The starting design was a 64-residue minibinder, two helices joined by a short loop, lying against a largely helical surface of a J domain-containing protein from an unclassified Chitinophaga. Every structure here was modelled, and each gain, loss or tie is a computed estimate, with nothing measured.

Target sequence: MNFTNYYRTLGLPDFSPMEMAIQSFEYNYKALLEMDDTVALEALKLANNILGDPEIKPGYDLALQDHLNLIRSSLNYYAILNIPDFTEVQDEIYDGRFYEVMRFQPPEDHVEALAYVAVAYEVLSDLEKKEKYDAELRIRVGYH

Starting design: QELSEEEEEEDEADNAAIIALGRQLVDDYLSGKGFGNIAIAERFLRLAQRKIEFYERKQARKAQ

A model of the two together, with the target as the first chain:
């Protein structure tokens, strides 16, 4: 089931304060009402029903955080670098992975693929970040 | 043979920029904005190309 990010509907950073959500809704609703775009107006109403309600927004924000954590937990930075789990990352592996993406993947995929390679290297090349990531990964894959 | 100190320093600076821009792009994607900041994406790809050229020079020097 896809998760709907209502901050995106309102053009706001994730977890924006309720006041900003209400203000963004009012601005966008007024603009779209003049254009008589019923589909877009209903989307704004749905977003405001969630993000503009102090009884609902906190639970929605928790669900959004869980969804983002789930997305992050499905990524394996070792797999992105094409090395075994829990191994050290050397500069040669990072450089080589950039080369492999640029040579063997379609150009339309380069931005996304290389951005993840850069993030994987950032995390795995820093001792403290790697230790935290590895602890989380061991839990996820059941390795003890 | 080793690369010059200047070449190593340039690669280190490029790596820092690549990581910063890559983090920005991934954060934008995970927040639902996609990879749509064209200026950031274009700068990121230019730096990635420079990194590959650096890698190729490094490999060529190892073969000599």

The binder's first helix set Leu25 and Val26 against the target's stretch from Val111 to Val119, while its Arg23 formed a salt bridge with the target's Glu122. From the loop, Phe35 reached the target's Val111 and Glu112. The second helix covered the target's Leu114, Phe98 and Tyr99, and its Lys51 and Lys62 paired with the target's Asp95 and Glu92. Each mutant was compared with the best design so far, the template.

The first mutant had valine in place of Ile52, a second-helix residue resting on the target's Phe98, Tyr99 and Met102. It was a better predicted binder and became the template. Valine kept the same partners, and the binder's Gln49 now reached Met102, though contacts near the loop were both gained and lost. Perhaps the smaller branched side chain let the helix settle more comfortably.

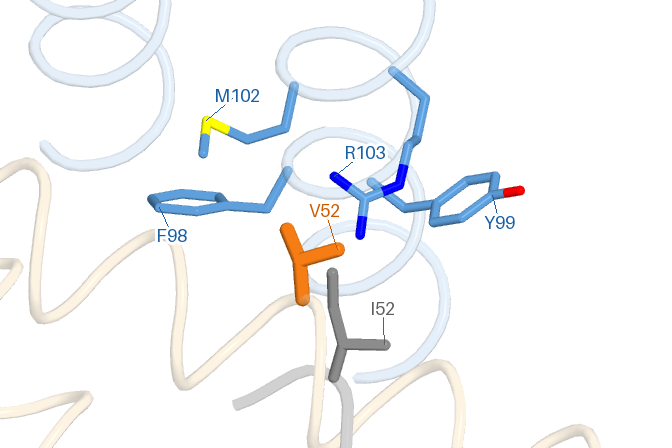
Valine (orange) in place of the binder's Ile52 (gray), with the target's Phe98, Tyr99 and Met102 in blue. Throughout, dashed lines are the polar contacts of just the one model drawn; the text goes by what most predictions agree on, which may be fewer bonds.

Next came serine in place of Arg23 and alanine in place of Tyr55. The arginine had touched the target's Val119 as well as Glu122, and the tyrosine had covered its Asp95, Gly96 and Tyr99. This mutant came out behind in the prediction. Serine managed only a hydrogen bond to Glu122, and alanine made no lasting contact. Losing either the salt bridge or the broad aromatic surface could have been responsible.

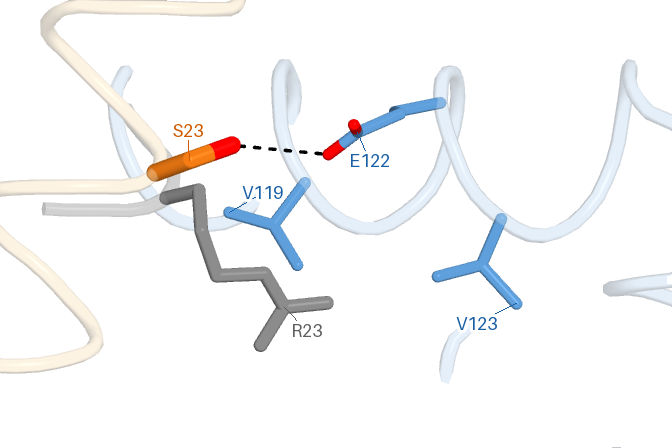
Serine in place of Arg23, near the target's Val119 and Glu122.

On the first helix, one mutant combined phenylalanine in place of Val26 with isoleucine in place of Leu30. Val26 had sat on the target's Ala115, Tyr116 and Val119, while Leu30 only grazed Ile71, Arg72 and Tyr116. The prediction was about level, so the template stayed. The ring exchanged Ala115 for the target's Leu75 and the isoleucine found Leu68, but contacts slipped elsewhere, possibly cancelling any gain.

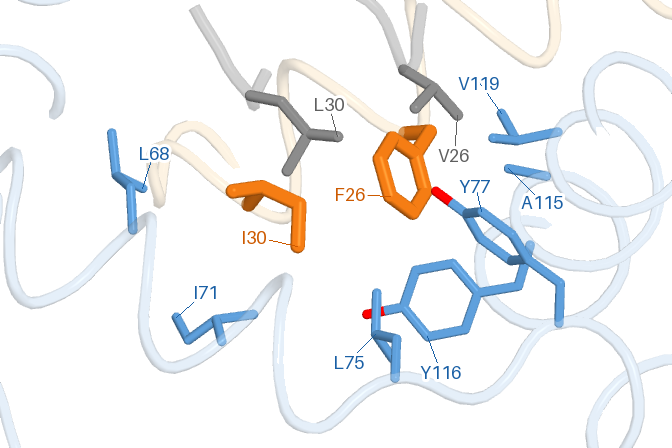
Phenylalanine in place of Val26 and isoleucine in place of Leu30, by the target's Leu68, Leu75, Tyr116 and Val119.

Asparagine in place of Gln49 shortened a side chain that had leaned on the target's Met102. Predicted binding hardly moved. Asparagine scarcely reached the methionine, while the binder's Lys58 and Gln59 picked up the target's Glu92, which may have compensated.

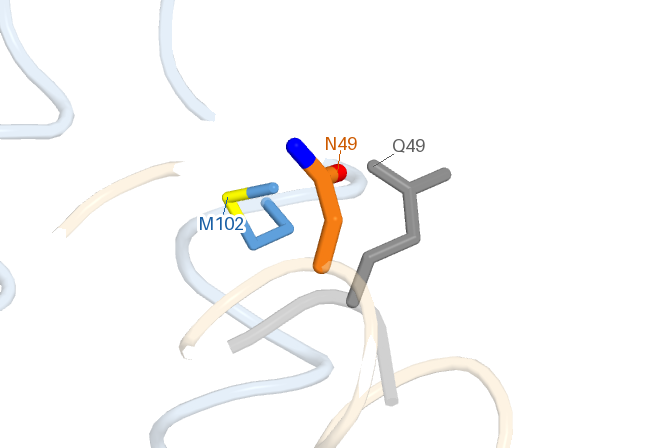
Asparagine in place of Gln49, beside the target's Met102.

Leucine in place of Ile19 rearranged a first-helix side chain that had lain against the target's Tyr121 and Glu122. The result was a predicted tie, and the template was unchanged. Leucine touched Ala118 and Tyr121 instead, apparently an equivalent hydrophobic fit.

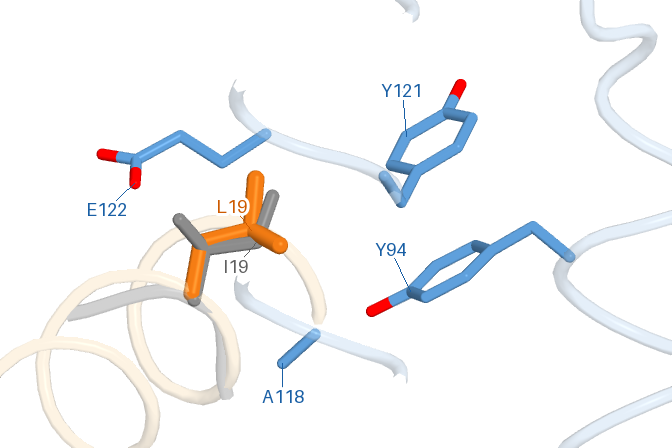
Leucine in place of Ile19, near the target's Ala118, Tyr121 and Glu122.

Leucine in place of Ile19 was then paired with aspartate in place of Tyr29, whose ring had rested on the target's Arg8 and Leu68. This mutant came out ahead in the prediction, and both edits entered the template. Leu19 touched the target's Ala118. Asp29 formed a salt bridge with Arg8 and a hydrogen bond to Tyr116, despite the target's similarly charged Glu112 nearby. Since the leucine alone had been neutral, the aspartate's polar pairing was the likely source of the gain.

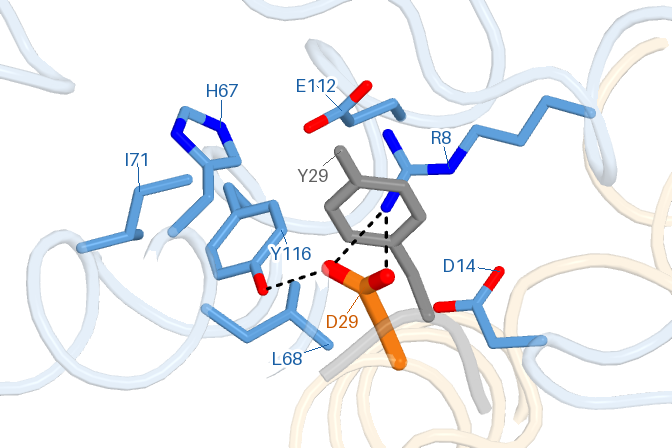
Aspartate in place of Tyr29, among the target's Arg8, Glu112 and Tyr116.

Alanine in place of Asp11 and isoleucine in place of Phe54 altered one position on each helix, neither in regular contact with the target. The mutant was neither a better nor a poorer predicted binder. The new side chains also stayed clear of the target, which probably explained the tie.

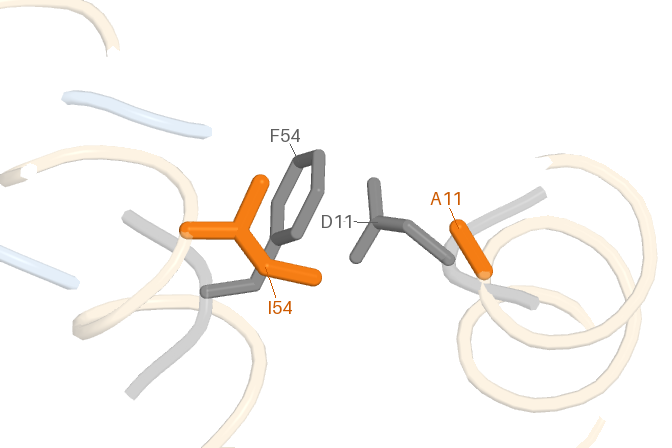
Alanine in place of Asp11 and isoleucine in place of Phe54, with no target residue close enough to draw.

Another mutant had tyrosine in place of Asp29, the partner of the target's Arg8 and Tyr116, and tyrosine in place of Gly32, a loop residue hydrogen-bonded backbone to backbone with the target's Asp14. It was a far poorer predicted binder. The rings met the target's Glu112 and Phe15, respectively, but the salt bridge and those hydrogen bonds were gone. Either edit could have hurt, since glycine permits backbone shapes that are costly for other residues.

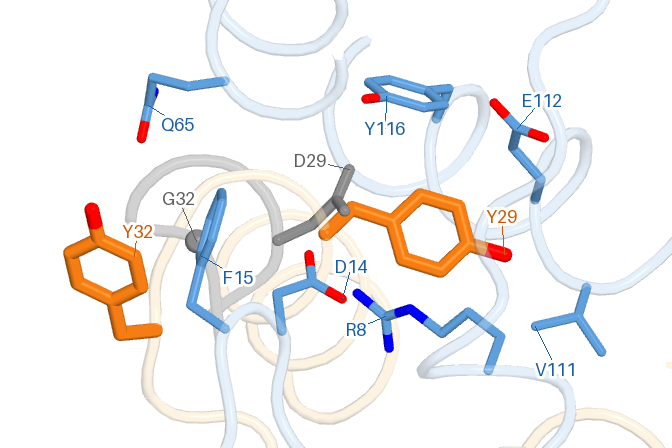
Tyrosines in place of Asp29 and Gly32, near the target's Arg8, Asp14, Phe15 and Glu112.

Isoleucine in place of Leu19, which touched the target's Ala118, came with arginine in place of Lys33, a loop residue brushing the target's Pro13. The prediction showed no real difference. Isoleucine returned to Tyr121 and Glu122, and arginine merely skimmed Pro13 and Asp14. Both edits preserved the side chain's character, which likely kept things even.

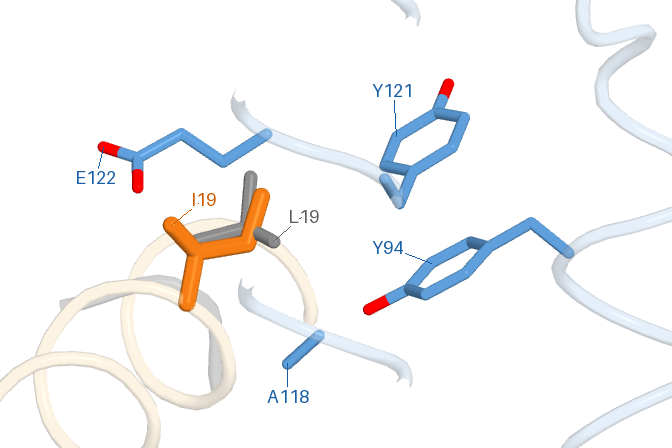
Isoleucine in place of Leu19, near the target's Ala118, Tyr121 and Glu122.

Isoleucine in place of Leu30 was then combined with tyrosine in place of Gly32. In this template, Leu30 lay against the target's Arg72 and made a backbone hydrogen bond to it, while Gly32 held Asp14. The mutant fell far behind in the prediction. Neither new residue kept hold of the target, and the binder's Asp29 lost its hydrogen bond to Tyr116. Both large drops shared the tyrosine at 32, and isoleucine at 30 had appeared in a neutral mutant, so suspicion fell on losing the glycine, although that edit was never tested alone.

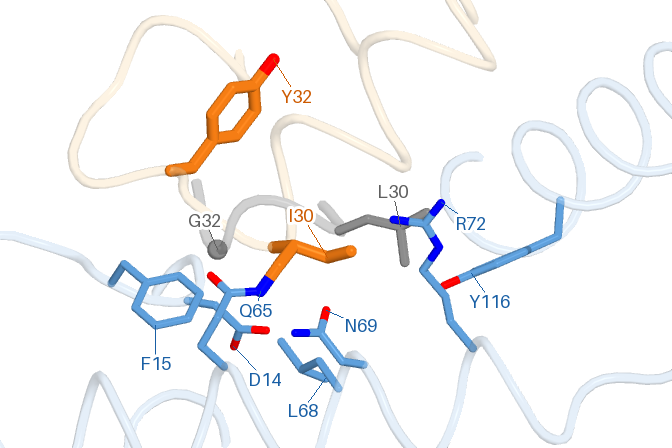
Isoleucine in place of Leu30 and tyrosine in place of Gly32, by the target's Asp14 and Arg72.

Valine in place of Leu19 and leucine in place of Phe35 shrank two hydrophobic residues, the first touching the target's Ala118 and the second spanning its Arg8, Val111 and Glu112. A poorer predicted binder resulted. Valine shifted to Glu122, and the leucine retained only Glu112. The missing ring was a plausible cause, but the valine could have contributed.

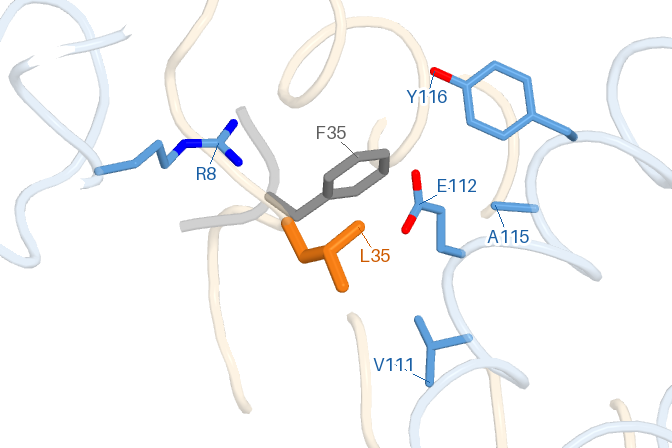
Leucine in place of Phe35, near the target's Arg8, Val111 and Glu112.

Asparagine in place of Lys33 removed a charge from the loop, where the lysine had only lightly met the target's Pro13. This one drew level with the template in the prediction. Asparagine found no stable partner, suggesting that the position contributed little.

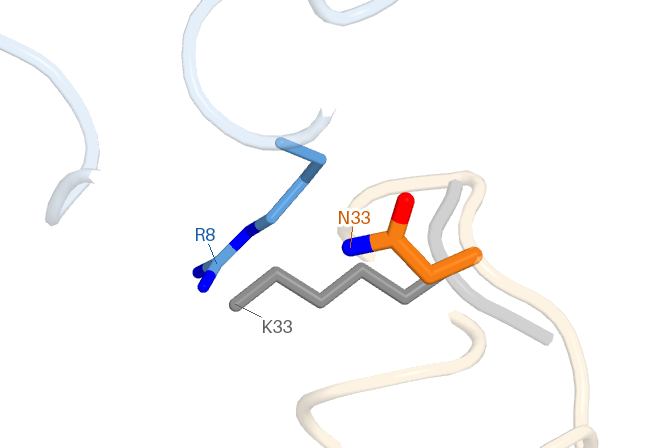
Asparagine in place of Lys33, with the old binder laid onto the new pose and the target's Arg8 drawn.

On the second helix, leucine in place of Phe44 replaced a ring seated on the target's Leu114 and Ala115. The mutant came out behind in the prediction. Leucine kept Ala115 but traded Leu114 for Val111, and the binder's Phe35, Gln49 and Val52 all lost contacts. The larger ring probably filled this hydrophobic patch better and steadied the surrounding interface.

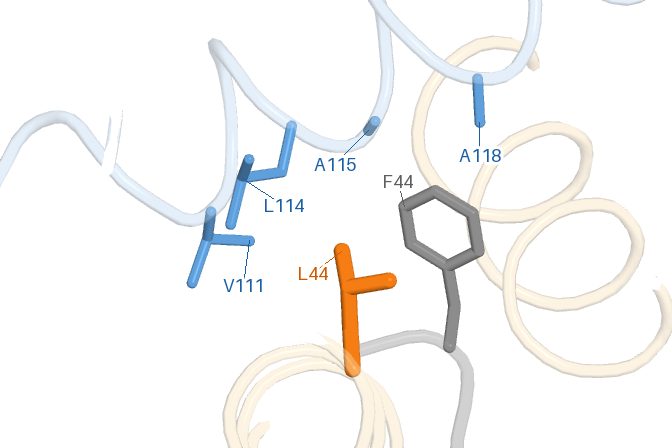
Leucine in place of Phe44, against the target's Val111, Leu114 and Ala115.

Histidine in place of Leu30 put a polar ring where leucine had met the target's Arg72. Predicted binding stayed much the same. Histidine preserved the packing and backbone bond and added hydrogen bonds to Arg72 and Tyr116. These may only have repaid the cost of taking a polar group out of water.

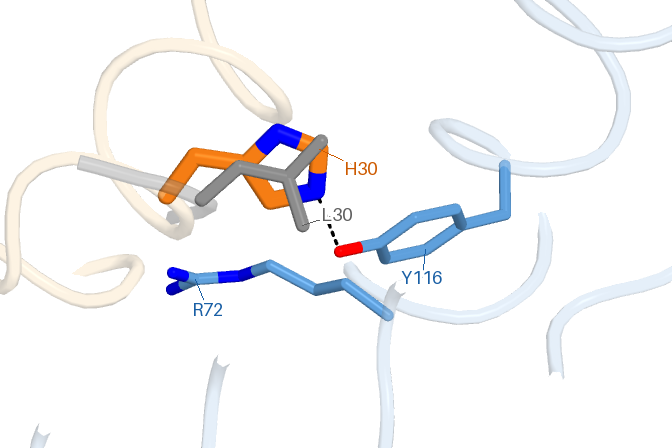
Histidine in place of Leu30, beside the target's Arg72 and Tyr116.

Isoleucine in place of Leu19, the contact to the target's Ala118, was also tried with alanine in place of Gly22, which had just skirted the target's Ala115, Ala118 and Val119. The prediction again gave a tie. Isoleucine went back to Tyr121 and Glu122, and the added methyl group met Ala115, so there seemed to be room for it but little benefit.

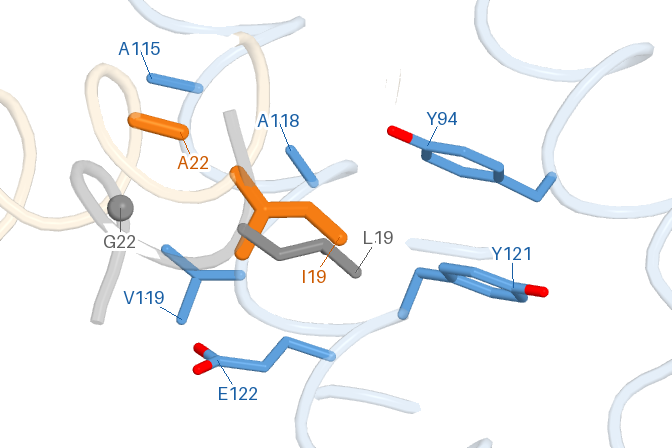
Isoleucine in place of Leu19 and alanine in place of Gly22, along the target's Ala115, Ala118, Tyr121 and Glu122.

Alanine in place of Ser31 took a hydroxyl from the end of the first helix, where serine had faint contact with the target's Arg72. The mutant was an equally good predicted binder, or close to it. Alanine lost that contact, which presumably had been worth little.

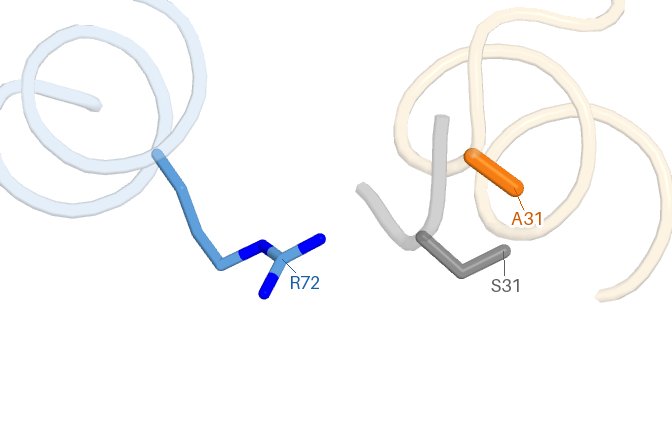
Alanine in place of Ser31, near the target's Arg72.

Lysine in place of Arg23 kept the positive charge at a position that touched the target's Val119 and bridged to its Glu122. It came out neither ahead nor behind in the prediction. Lysine only grazed both residues, so a firm salt bridge here seemed dispensable. That hinted, without proof, that Tyr55 had mattered more when the two positions were edited together.

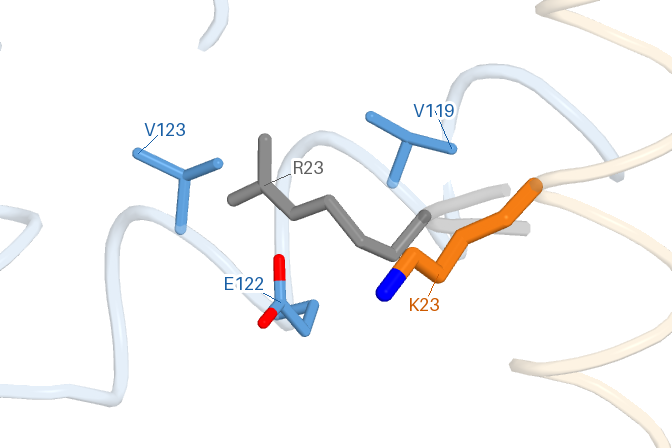
Lysine in place of Arg23, near the target's Val119 and Glu122.

The best design overall carried valine in place of Ile52, leucine in place of Ile19 and aspartate in place of Tyr29. It was a far better predicted binder than the starting design, with a confidently modelled interface.

Final design: QELSEEEEEEDEADNAAILALGRQLVDDDLSGKGFGNIAIAERFLRLAQRKVEFYERKQARKAQ

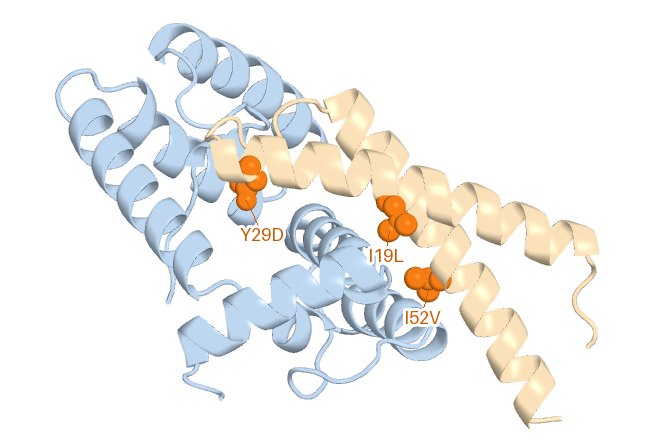
The final complex, with the target pale blue, the binder pale orange and the side chains that differ from the start as orange spheres.

Taken together, the predictions favored a hydrophobic face with polar anchors at its edges. On that face, they preferred phenylalanine to leucine at binder position 44, over the target's Leu114 and Ala115, and valine to isoleucine at 52, over its Phe98, Tyr99 and Met102. Mutants that gave up the ring at 35 or 55 fell behind too, though each carried a second edit. Binder residues Leu25, Val26, Leu45 and Lys51 also lined the modelled interface, but were never edited alone.

Around the loop, the predictions favored aspartate at 29, facing the target's Arg8 and Tyr116, and glycine at 32, with its backbone bonded to the target's Asp14. Position 19 accepted leucine or isoleucine, 23 arginine or lysine, and 30 leucine or histidine, while the edits at 31 and 33 made little difference. What they argued for avoiding was trimming the aromatic side chains that covered the target and, most of all, putting a bulky residue where the loop had its glycine.